# Fitting a nanobody to Mediator subunit 18

The binding site on Mediator of RNA polymerase II transcription subunit 18 mixes hydrophobic side chains with charged groups and exposed loops. A binder must cover the greasy surface without depriving the polar groups of partners.

Target sequence: MAIVSSARESLSHAMNNRFLPNLEYLLQGSILDSAVEHLMHRLKGLCDNVDTSPEPFHDLEVCMSLRQPNANQPLLLRVRRALGRDAPFQMRYLGNPEVDLRRPTLVRSCMDCACTNGILEFLTEMGFRLEFEYIAKGYMFRKGRMKITVSKLIKIVPGKQQDMANEPISQSYIVELSVVAPTGQENVGEEMRVFAEQLKPLVQLEKIDYKRLGGMP

Starting nanobody: AVQLQASGGGFVQPGGSLRLSCAASGFPSDNYAMGWFRQAPGKEREFVSAILEVLNKTYYADSVKGRFTISRDNSKNTVYLQMNSLRAEDTATYYCAASEDLDLSPDSDIYWGQGTQVTVSS

Modelled complex:
């Protein structure tokens, strides 16, 4: 228990202190399945092309939370792992979004680290609860410091393929534009807004309503 | 090569219990889903239960919820299906299944074990 207590203390300290080095800036929208190929074509033209193909991904994503007696808000961790291959888990701490309505994007603190395959069991033993999980399958594009993903969110319902095959959450793709940058970087939100304008009218990327987060993107 | 060996089937009276087991070997990693499907004569293979080790979560078809319990051993190589309060409609061949993609839908890449027969009859 001492090792577990020490690990929890260190994690909580890093997440609640000035040792959180990065901010996540986020805009999100959706596009119908019937229009997604037009968006993919536009993104290939706008984004950095190391080759002609966007990077595919097929990930398990899990949200874990821990309520602390001295805090108004739970600690939130997003744990992610690529499916179909032996890849490490990636863990992301998510701070509470900034409430400044003048910001053009959602902004929250974040911290990332690679983790072993035992991370979810470890977090459960530390008292974290699993809030939700899903599979995200799609493609990633980059433009400078901006990351753009176009993905389908899939509810995990083993053995019910007919109920899930075409519409796990909706008949649409989630389009996400994000930047992860150190604190104090200038013009991140404006750069993202300018890029998002180039995707209209195919998709409208907006600042996420904090009330709508409910625990899922 | 991946192998799944299912056992524990048999003949049982209504209201009785059986415990199925499925031993897995040959997977390149420990992060795979395991589960059970069943198929009665003349019917399509249907989902029964799954355990997603990476999530420490279990899933059940509505028809078996509350009566069947899926579990795994400490080595995580063997999955058990405890079947209680068995009914005539539970009669079927039971198949163990595993997936590296955490997707046990019939359209996914699933490893199948040999079936084991469960017969519930007076």
């Amino acid at each position: 228990m001492a090792i577990v207590s020490s690990a929890r203390e260190s994690l909580s300290h890093a997440m609640n202190n000035r040792f959180l080095p990065n901010l996540e800036y986020l805009l999100q929208g959706s596009i119908l399945d019937s229009a997604v190929e037009h968006l993919m074509h536009r993104l290939k033209g706008l984004c950095d092309n190391v080759d002609t193909s966007p990077e595919p991904f097929h990930d398990l994503e899990v949200c874990m939370s821990l309520r602390q007696p001295n805090a108004n808000q739970p600690l939130l961790l997003r744990v992610r792992r690529a499916l179909g291959r032996d890849a490490p888990f990636q863990m992301r701490y998510l701070g509470n979004p900034e409430v400044d309505l003048r910001r053009p994007t959602l902004v929250r603190s974040c911290m990332d680290c690679a983790c072993t395959n035992g991370i979810l069991e470890f977090l459960t033993e530390m008292g974290f609860r699993l809030e939700f999980e899903y599979i995200a399958k799609g493609y990633m594009f980059r433009k400078g410091r901006m990351k753009i993903t176009v993905s389908k969110l899939i509810k995990i319902v083993p053995g019910k393929q007919q109920d899930m095959a075409n519409e796990p959450i909706s008949q649409s793709y989630i389009v996400e534009l994000s930047v992860v940058a150190p604190t104090g970087q200038e013009n991140v939100g404006e750069e993202m807004r300018v890029f998002a304008e180039q995707l209209k009218p195919l998709v409208q990327l907006e600042k996420i309503d904090y009330k709508r987060l409910g625990g899922m993107p | 090569a991946v192998q799944l060996q299912a056992s524990g089937g048999g003949f049982v009276q209504p209201g009785g219990s059986l415990r199925l087991s499925c031993a897995a070997s040959g997977f390149p990693s420990d992060n795979y889903a395991m589960g059970w499907f069943r198929q009665a004569p003349g019917k399509e293979r249907e989902f029964v239960s799954a355990i997603l080790e990476v999530l420490n979560k279990t899933y059940y078809a509505d028809s078996v919820k509350g009566r069947f319990t899926i579990s795994r051993d400490n080595s995580k190589n063997t999955v058990y299906l405890q079947m209680n309060s068995l009914r005539a409609e539970d009669t079927a061949t039971y198949y163990c299944a595993a997936s590296e993609d955490l997707d046990l839908s019939p359209d996914s890449d699933i490893y199948w074990g040999q079936g084991t027969q469960v017969t519930v009859s007076s």

Every structure here is modelled, and every verdict on binding is a prediction drawn from it, not a measurement. Each mutant is built from and compared with the reference, the best design so far. Numbering is sequential along each chain, not by an antibody scheme, and residues are the nanobody's unless assigned to the target.

## Pro28 to Thr and Asn31 to Thr

In CDR1, the first binding loop, Pro28 has no stable partner, while Asn31 rests against target Arg81. The mutant scores far above the start and becomes the reference.

Thr28 lies against target Gly84 and Arg85, Thr31 hydrogen-bonds to target Arg81, and Asp30 gains contact with target Asn117. Small hydroxyl-bearing side chains plausibly suit this polar patch, although the two edits cannot be credited separately.

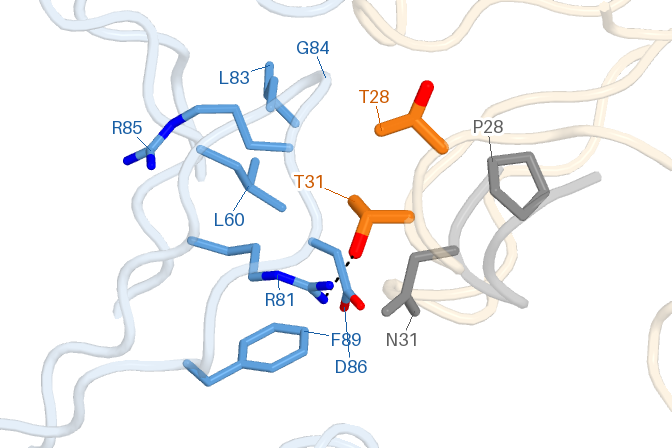
Pro28 to Thr and Asn31 to Thr near target Arg81, Gly84 and Arg85, with old side chains gray, new ones orange and target residues blue. Dashes in these pictures mark polar contacts in a single prediction; the text counts only contacts that most of the models share.

## Ser29 to Asp and Lys57 to Asn

Ser29 grazes target Arg81, Arg85 and Asp86. Lys57, in CDR2, touches target Leu130 and forms a salt bridge with target Glu133. This pair scores far below the reference.

No reliable pose emerges. Neutral asparagine cannot keep the salt bridge, which may account for part of the loss.

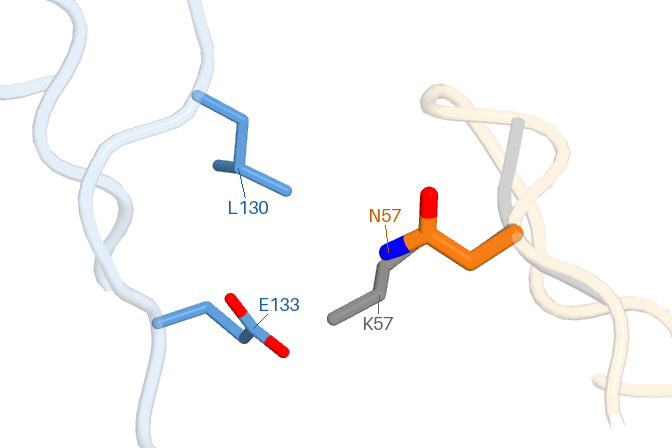
Lys57 to Asn, overlaid on the reference pose, beside target Leu130 and Glu133.

## Thr28 to Gln and Ala50 to Tyr

Thr28 sits against target Gly84 and Arg85, and Ala50 in CDR2 just reaches target Pro158. Replacing both puts the score far below the reference.

Tyr50 meets target Met164, but Gln28 only brushes target Asp86 and the Thr31 hydrogen bond disappears. The loosened CDR1 probably outweighs the added contact.

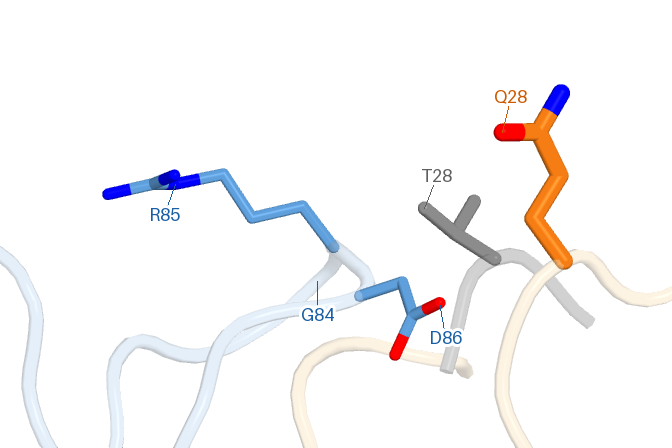
Thr28 to Gln beside target Gly84, Arg85 and Asp86.

## Asp30 to Trp and Thr31 to Phe

Asp30 pairs its charge with target Arg81 and hydrogen-bonds to target Asn117, while Thr31 bonds to the same arginine. The aromatic mutant scores far below the reference.

Its placement is uncertain, but bulky rings replacing the arginine's polar partners are a likely cause.

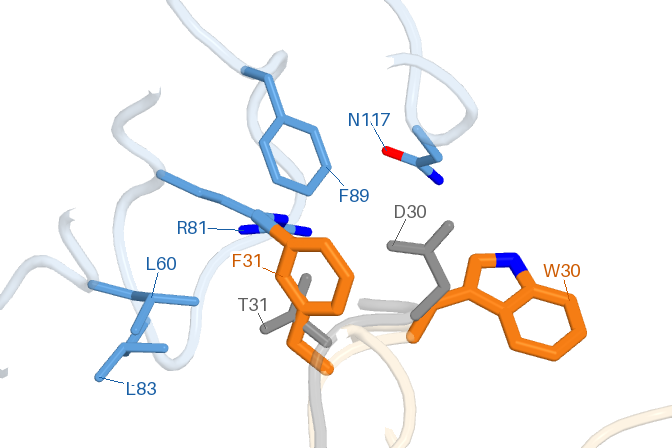
Asp30 to Trp and Thr31 to Phe with target Arg81, Phe89 and Asn117.

## Thr31 to Gln and Lys57 to Ile

Both original residues engage charges on the target's strands, Thr31 at Arg81 and Lys57 at Glu133. The resulting score is far below the reference.

Without a dependable pose, only chemistry guides the inference: isoleucine cannot form a salt bridge, and glutamine may be too long to reproduce threonine's hydrogen bond.

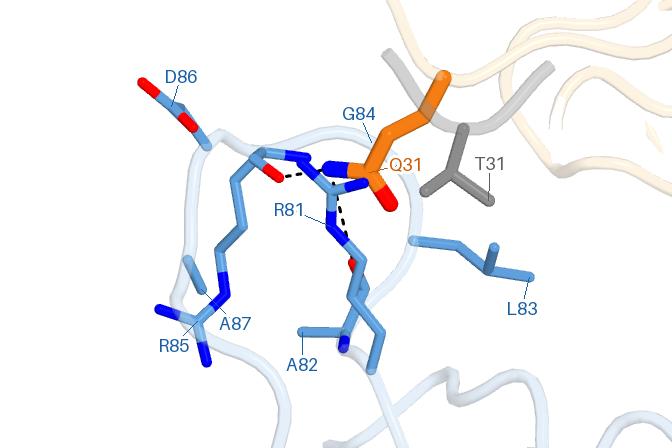
Thr31 to Gln with target Arg81 through Ala87.

## Glu53 to Ser and Ile110 to Asn

Neither Glu53 in CDR2 nor Ile110 in CDR3 touches the target consistently. The mutant scores above the reference, and both edits are carried forward.

The new residues also lack stable partners. Elsewhere, Phe47, Val54 and Leu55 gain target Pro158, Leu60 and Leu120 respectively, while other CDR2 contacts lapse. The effect may be indirect; the contacts do not explain it.

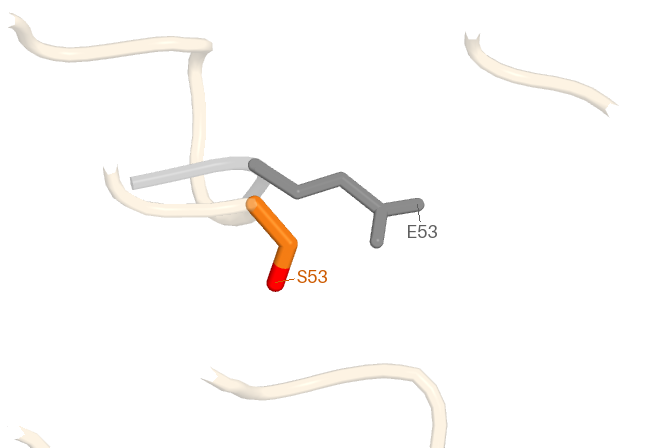
Glu53 to Ser, with no target residue near enough to draw.

## Val54 to Leu and Ser105 to Asp

Val54 in CDR2 nestles against target Leu60 and Leu120, and Ser105 in CDR3 against target Ala165. Together the edits score far below the reference.

Leu54 still finds hydrophobic partners in target Phe89 and Leu120. Asp105, however, lies near target Asp163, suggesting repulsion between like charges. Asp30 also loses its hydrogen bond to target Asn117.

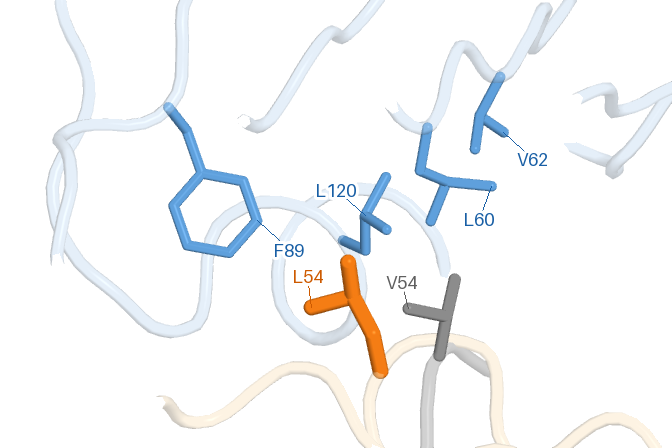
Val54 to Leu among target Leu60, Val62, Phe89 and Leu120.

## Glu100 to Tyr and Ser105 to Tyr

Glu100 in CDR3 skims target Leu83 and Gly84, while Ser105 adjoins target Ala165. With two tyrosines, the design scores far below the reference.

The rings contact target Gly84 and Ala165 respectively, but Thr28 leaves its target loop. Tyr100 may compete with it for space.

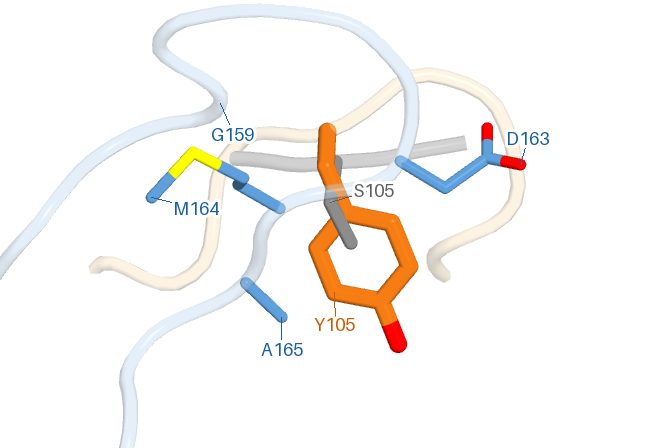
Ser105 to Tyr near target Asp163, Met164 and Ala165.

## Leu102 to Gly and Leu104 to Phe

In CDR3, Leu102 covers target Leu60 and Leu83. Leu104 touches target Pro158 and shares a backbone hydrogen bond with target Gly159. This mutant scores far below the reference.

The nanobody shifts, Phe104 turns to target Met164, and Thr28 loses its contacts. Gly102 scarcely reaches the target, so the loss of leucine's hydrophobic cover is a likely cost.

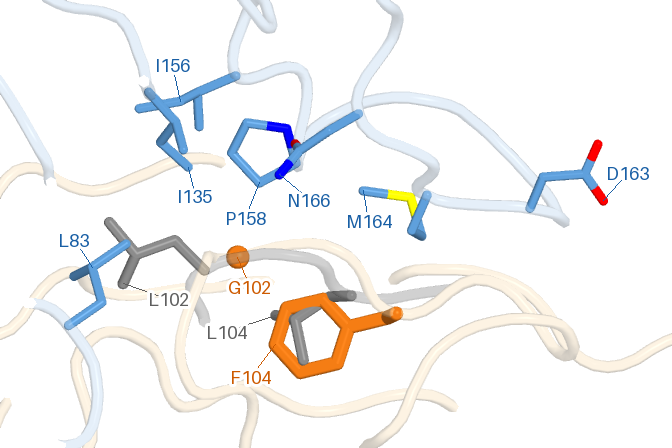
Leu102 to Gly and Leu104 to Phe with target Leu83, Pro158 and Met164.

## Val54 to Leu and Leu104 to Phe

Val54 contacts target Leu60 and Leu120, and Leu104 contacts target Pro158. The combination scores about level with the reference and is not kept.

Leu54 spreads across target Leu60, Val62, Leu120 and Glu133, while Phe104 meets target Met164. Both larger side chains seem tolerable, which points to Asp105 and Gly102 in the earlier losses without proving either responsible.

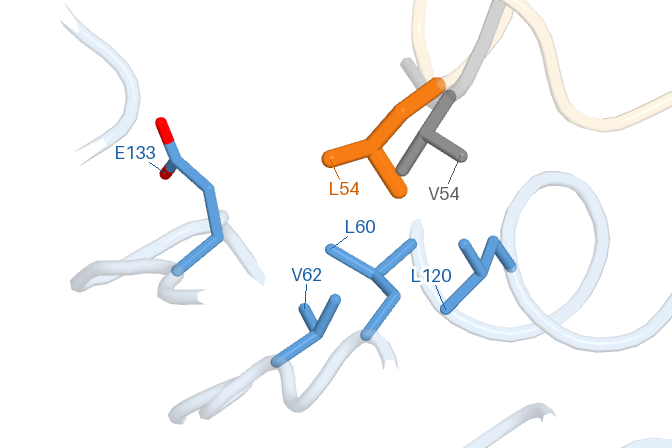
Val54 to Leu with target Leu60, Val62, Leu120 and Glu133.

## Asp101 to Tyr and Ser105 to Met

Asp101 in CDR3 leans on target His58, and Ser105 on target Ala165. The score is essentially unchanged, so the reference stands.

Tyr101 adds target Leu83 and Gly84, and Met105 reaches target Asp163. CDR2 meanwhile trades away several hydrophobic contacts, perhaps cancelling any gain.

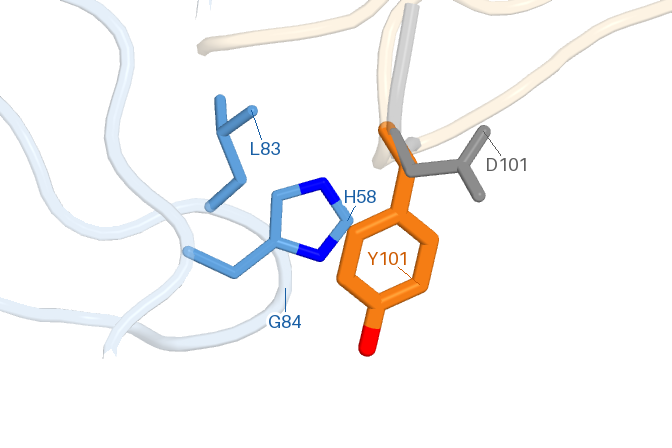
Asp101 to Tyr beside target His58, Leu83 and Gly84.

## Thr28 to Asp and Tyr59 to Leu

Thr28 meets target Gly84 and Arg85, while Tyr59 in CDR2 lies on target Pro158. These edits score far below the reference.

Leu59 keeps the proline contact and adds target Val157. Asp28 finds no lasting partner, suggesting that a negative charge cannot replace threonine's fit, even by a loop containing arginine.

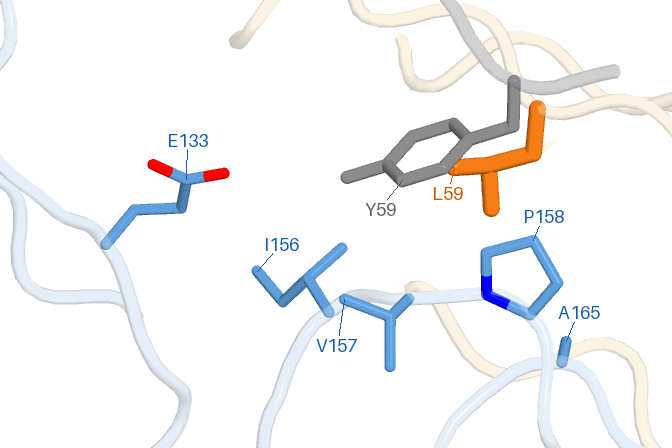
Tyr59 to Leu near target Ile156, Val157 and Pro158.

## Thr28 to Ile and Asp101 to Gly

Thr28 rests on target Gly84 and Arg85, and Asp101 on target His58. The mutant scores below the reference.

In an altered pose, Ile28 is disengaged, Gly101 makes only glancing contacts, and Asp30 and Thr31 lose hydrogen bonds. Either the missing hydroxyl or a more flexible CDR3 could be responsible.

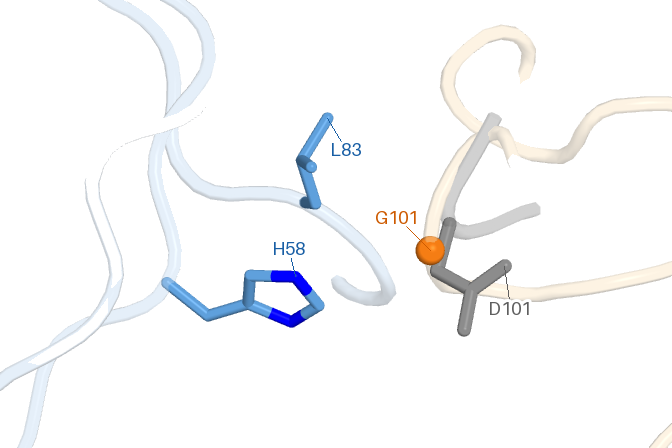
Asp101 to Gly with target His58 and Leu83.

## Ser29 to Gln and Ser105 to Phe

Ser29 lies at the fringe of target Arg81, Arg85 and Asp86, and Ser105 touches target Ala165. Enlarging both sends the score far below the reference.

Gln29 hydrogen-bonds to the backbone of target Gly84 and Arg85, and Phe105 retains the alanine contact. Yet the nanobody moves and Thr28 loses that same loop, so the new bonds may displace a better arrangement.

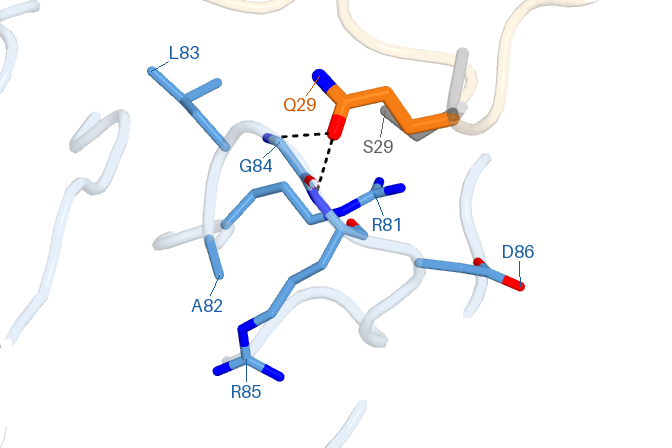
Ser29 to Gln alongside target Leu83, Gly84 and Arg85.

## Ser29 to His and Thr31 to Gln

Ser29 makes only light contact, whereas Thr31 hydrogen-bonds to target Arg81. The reference scores far above this mutant.

His29 takes Thr28's place on target Gly84 and Arg85. Gln31 touches target Arg81 and Phe89 without the hydrogen bond. Longer side chains apparently disturb CDR1's close fit.

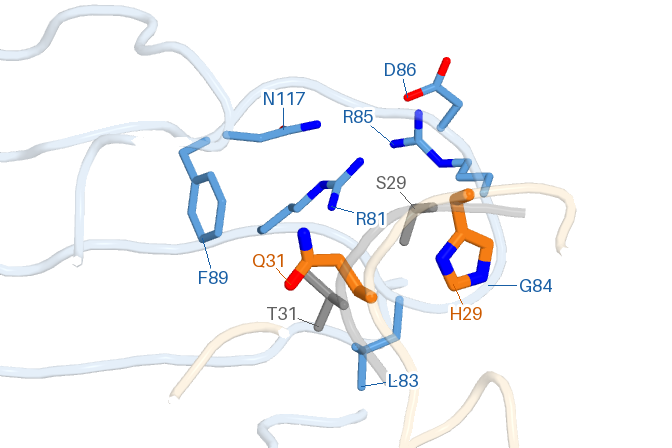
Ser29 to His and Thr31 to Gln with target Arg81, Gly84, Arg85 and Phe89.

## Leu55 to Tyr and Glu100 to Arg

Leu55 lies against target Leu120 and Leu130, while Glu100 grazes target Leu83 and Gly84. The edited design scores far below the reference.

Tyr55 contacts target Leu130 and Glu133, Arg100 only skims target Gly84, and Thr28 detaches. Poorer hydrophobic fit and a disturbed CDR1 may both contribute.

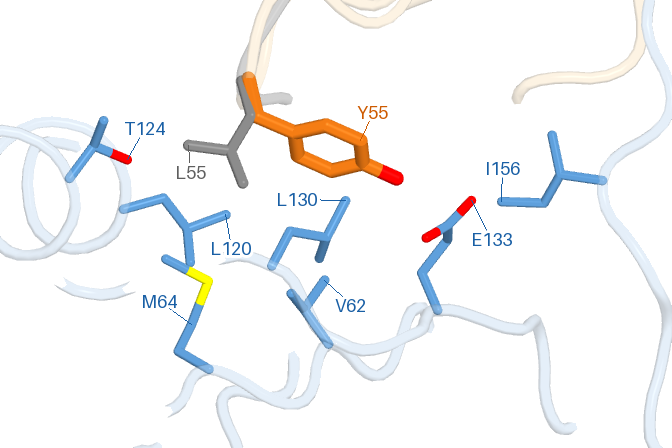
Leu55 to Tyr among target Leu120, Leu130 and Glu133.

## Leu52 to Arg and Ser108 to Ala

Leu52 in CDR2 touches target Ile156, and Ser108 in CDR3 has no regular partner. This mutant scores on a par with the reference, which is retained.

Arg52 forms a salt bridge with target Glu133, while Ala108 remains unengaged. Contacts lost by Phe47 and Leu55 may offset the new charge pair.

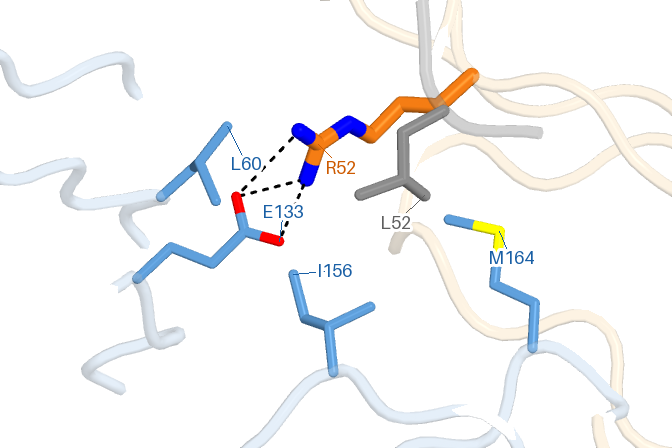
Leu52 to Arg near target Glu133 and Ile156.

## What the target wants from a binder

The best design combines Pro28 to Thr, Asn31 to Thr, Glu53 to Ser and Ile110 to Asn. It scores far above the start, with a confidently predicted interface.

Final sequence: AVQLQASGGGFVQPGGSLRLSCAASGFTSDTYAMGWFRQAPGKEREFVSAILSVLNKTYYADSVKGRFTISRDNSKNTVYLQMNSLRAEDTATYYCAASEDLDLSPDSDNYWGQGTQVTVSS

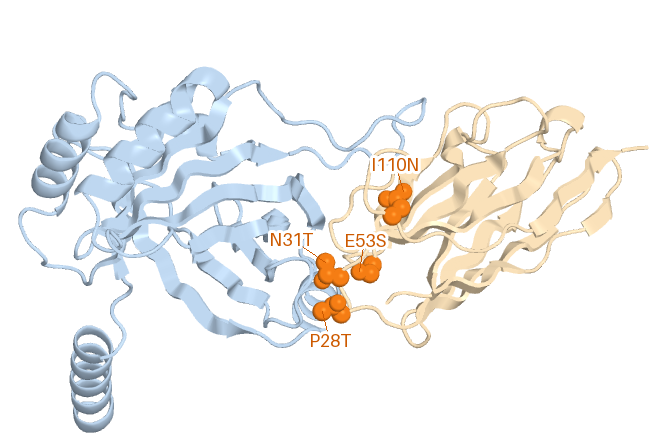
The final complex, with the target pale blue, the nanobody pale orange and side chains that differ from the start as orange spheres.

The predictions favor a compact, polar CDR1: Thr28 against target Gly84 and Arg85, a small residue at 29, and Asp30 and Thr31 engaging target Arg81. Every mutant seen to lose the Thr28 contact scores below its reference. In CDR2, they favor a positive Lys57 opposite target Glu133.

Hydrophobic side chains carry much of the remaining modelled interface. Val54, Leu55 and Leu102 cover target Leu60, Leu83, Leu120 and Leu130, while framework Phe47 joins Tyr59 and Leu104 around target Pro158. Positions 54 and 104 appear to tolerate somewhat larger hydrophobic residues.

Because the edits come in pairs, these preferences remain inferences. The predictions argue against crowding CDR1, stripping the side chain from position 102, or placing an acid near target Asp163. They also give little reason to add a contact at the expense of those already in place.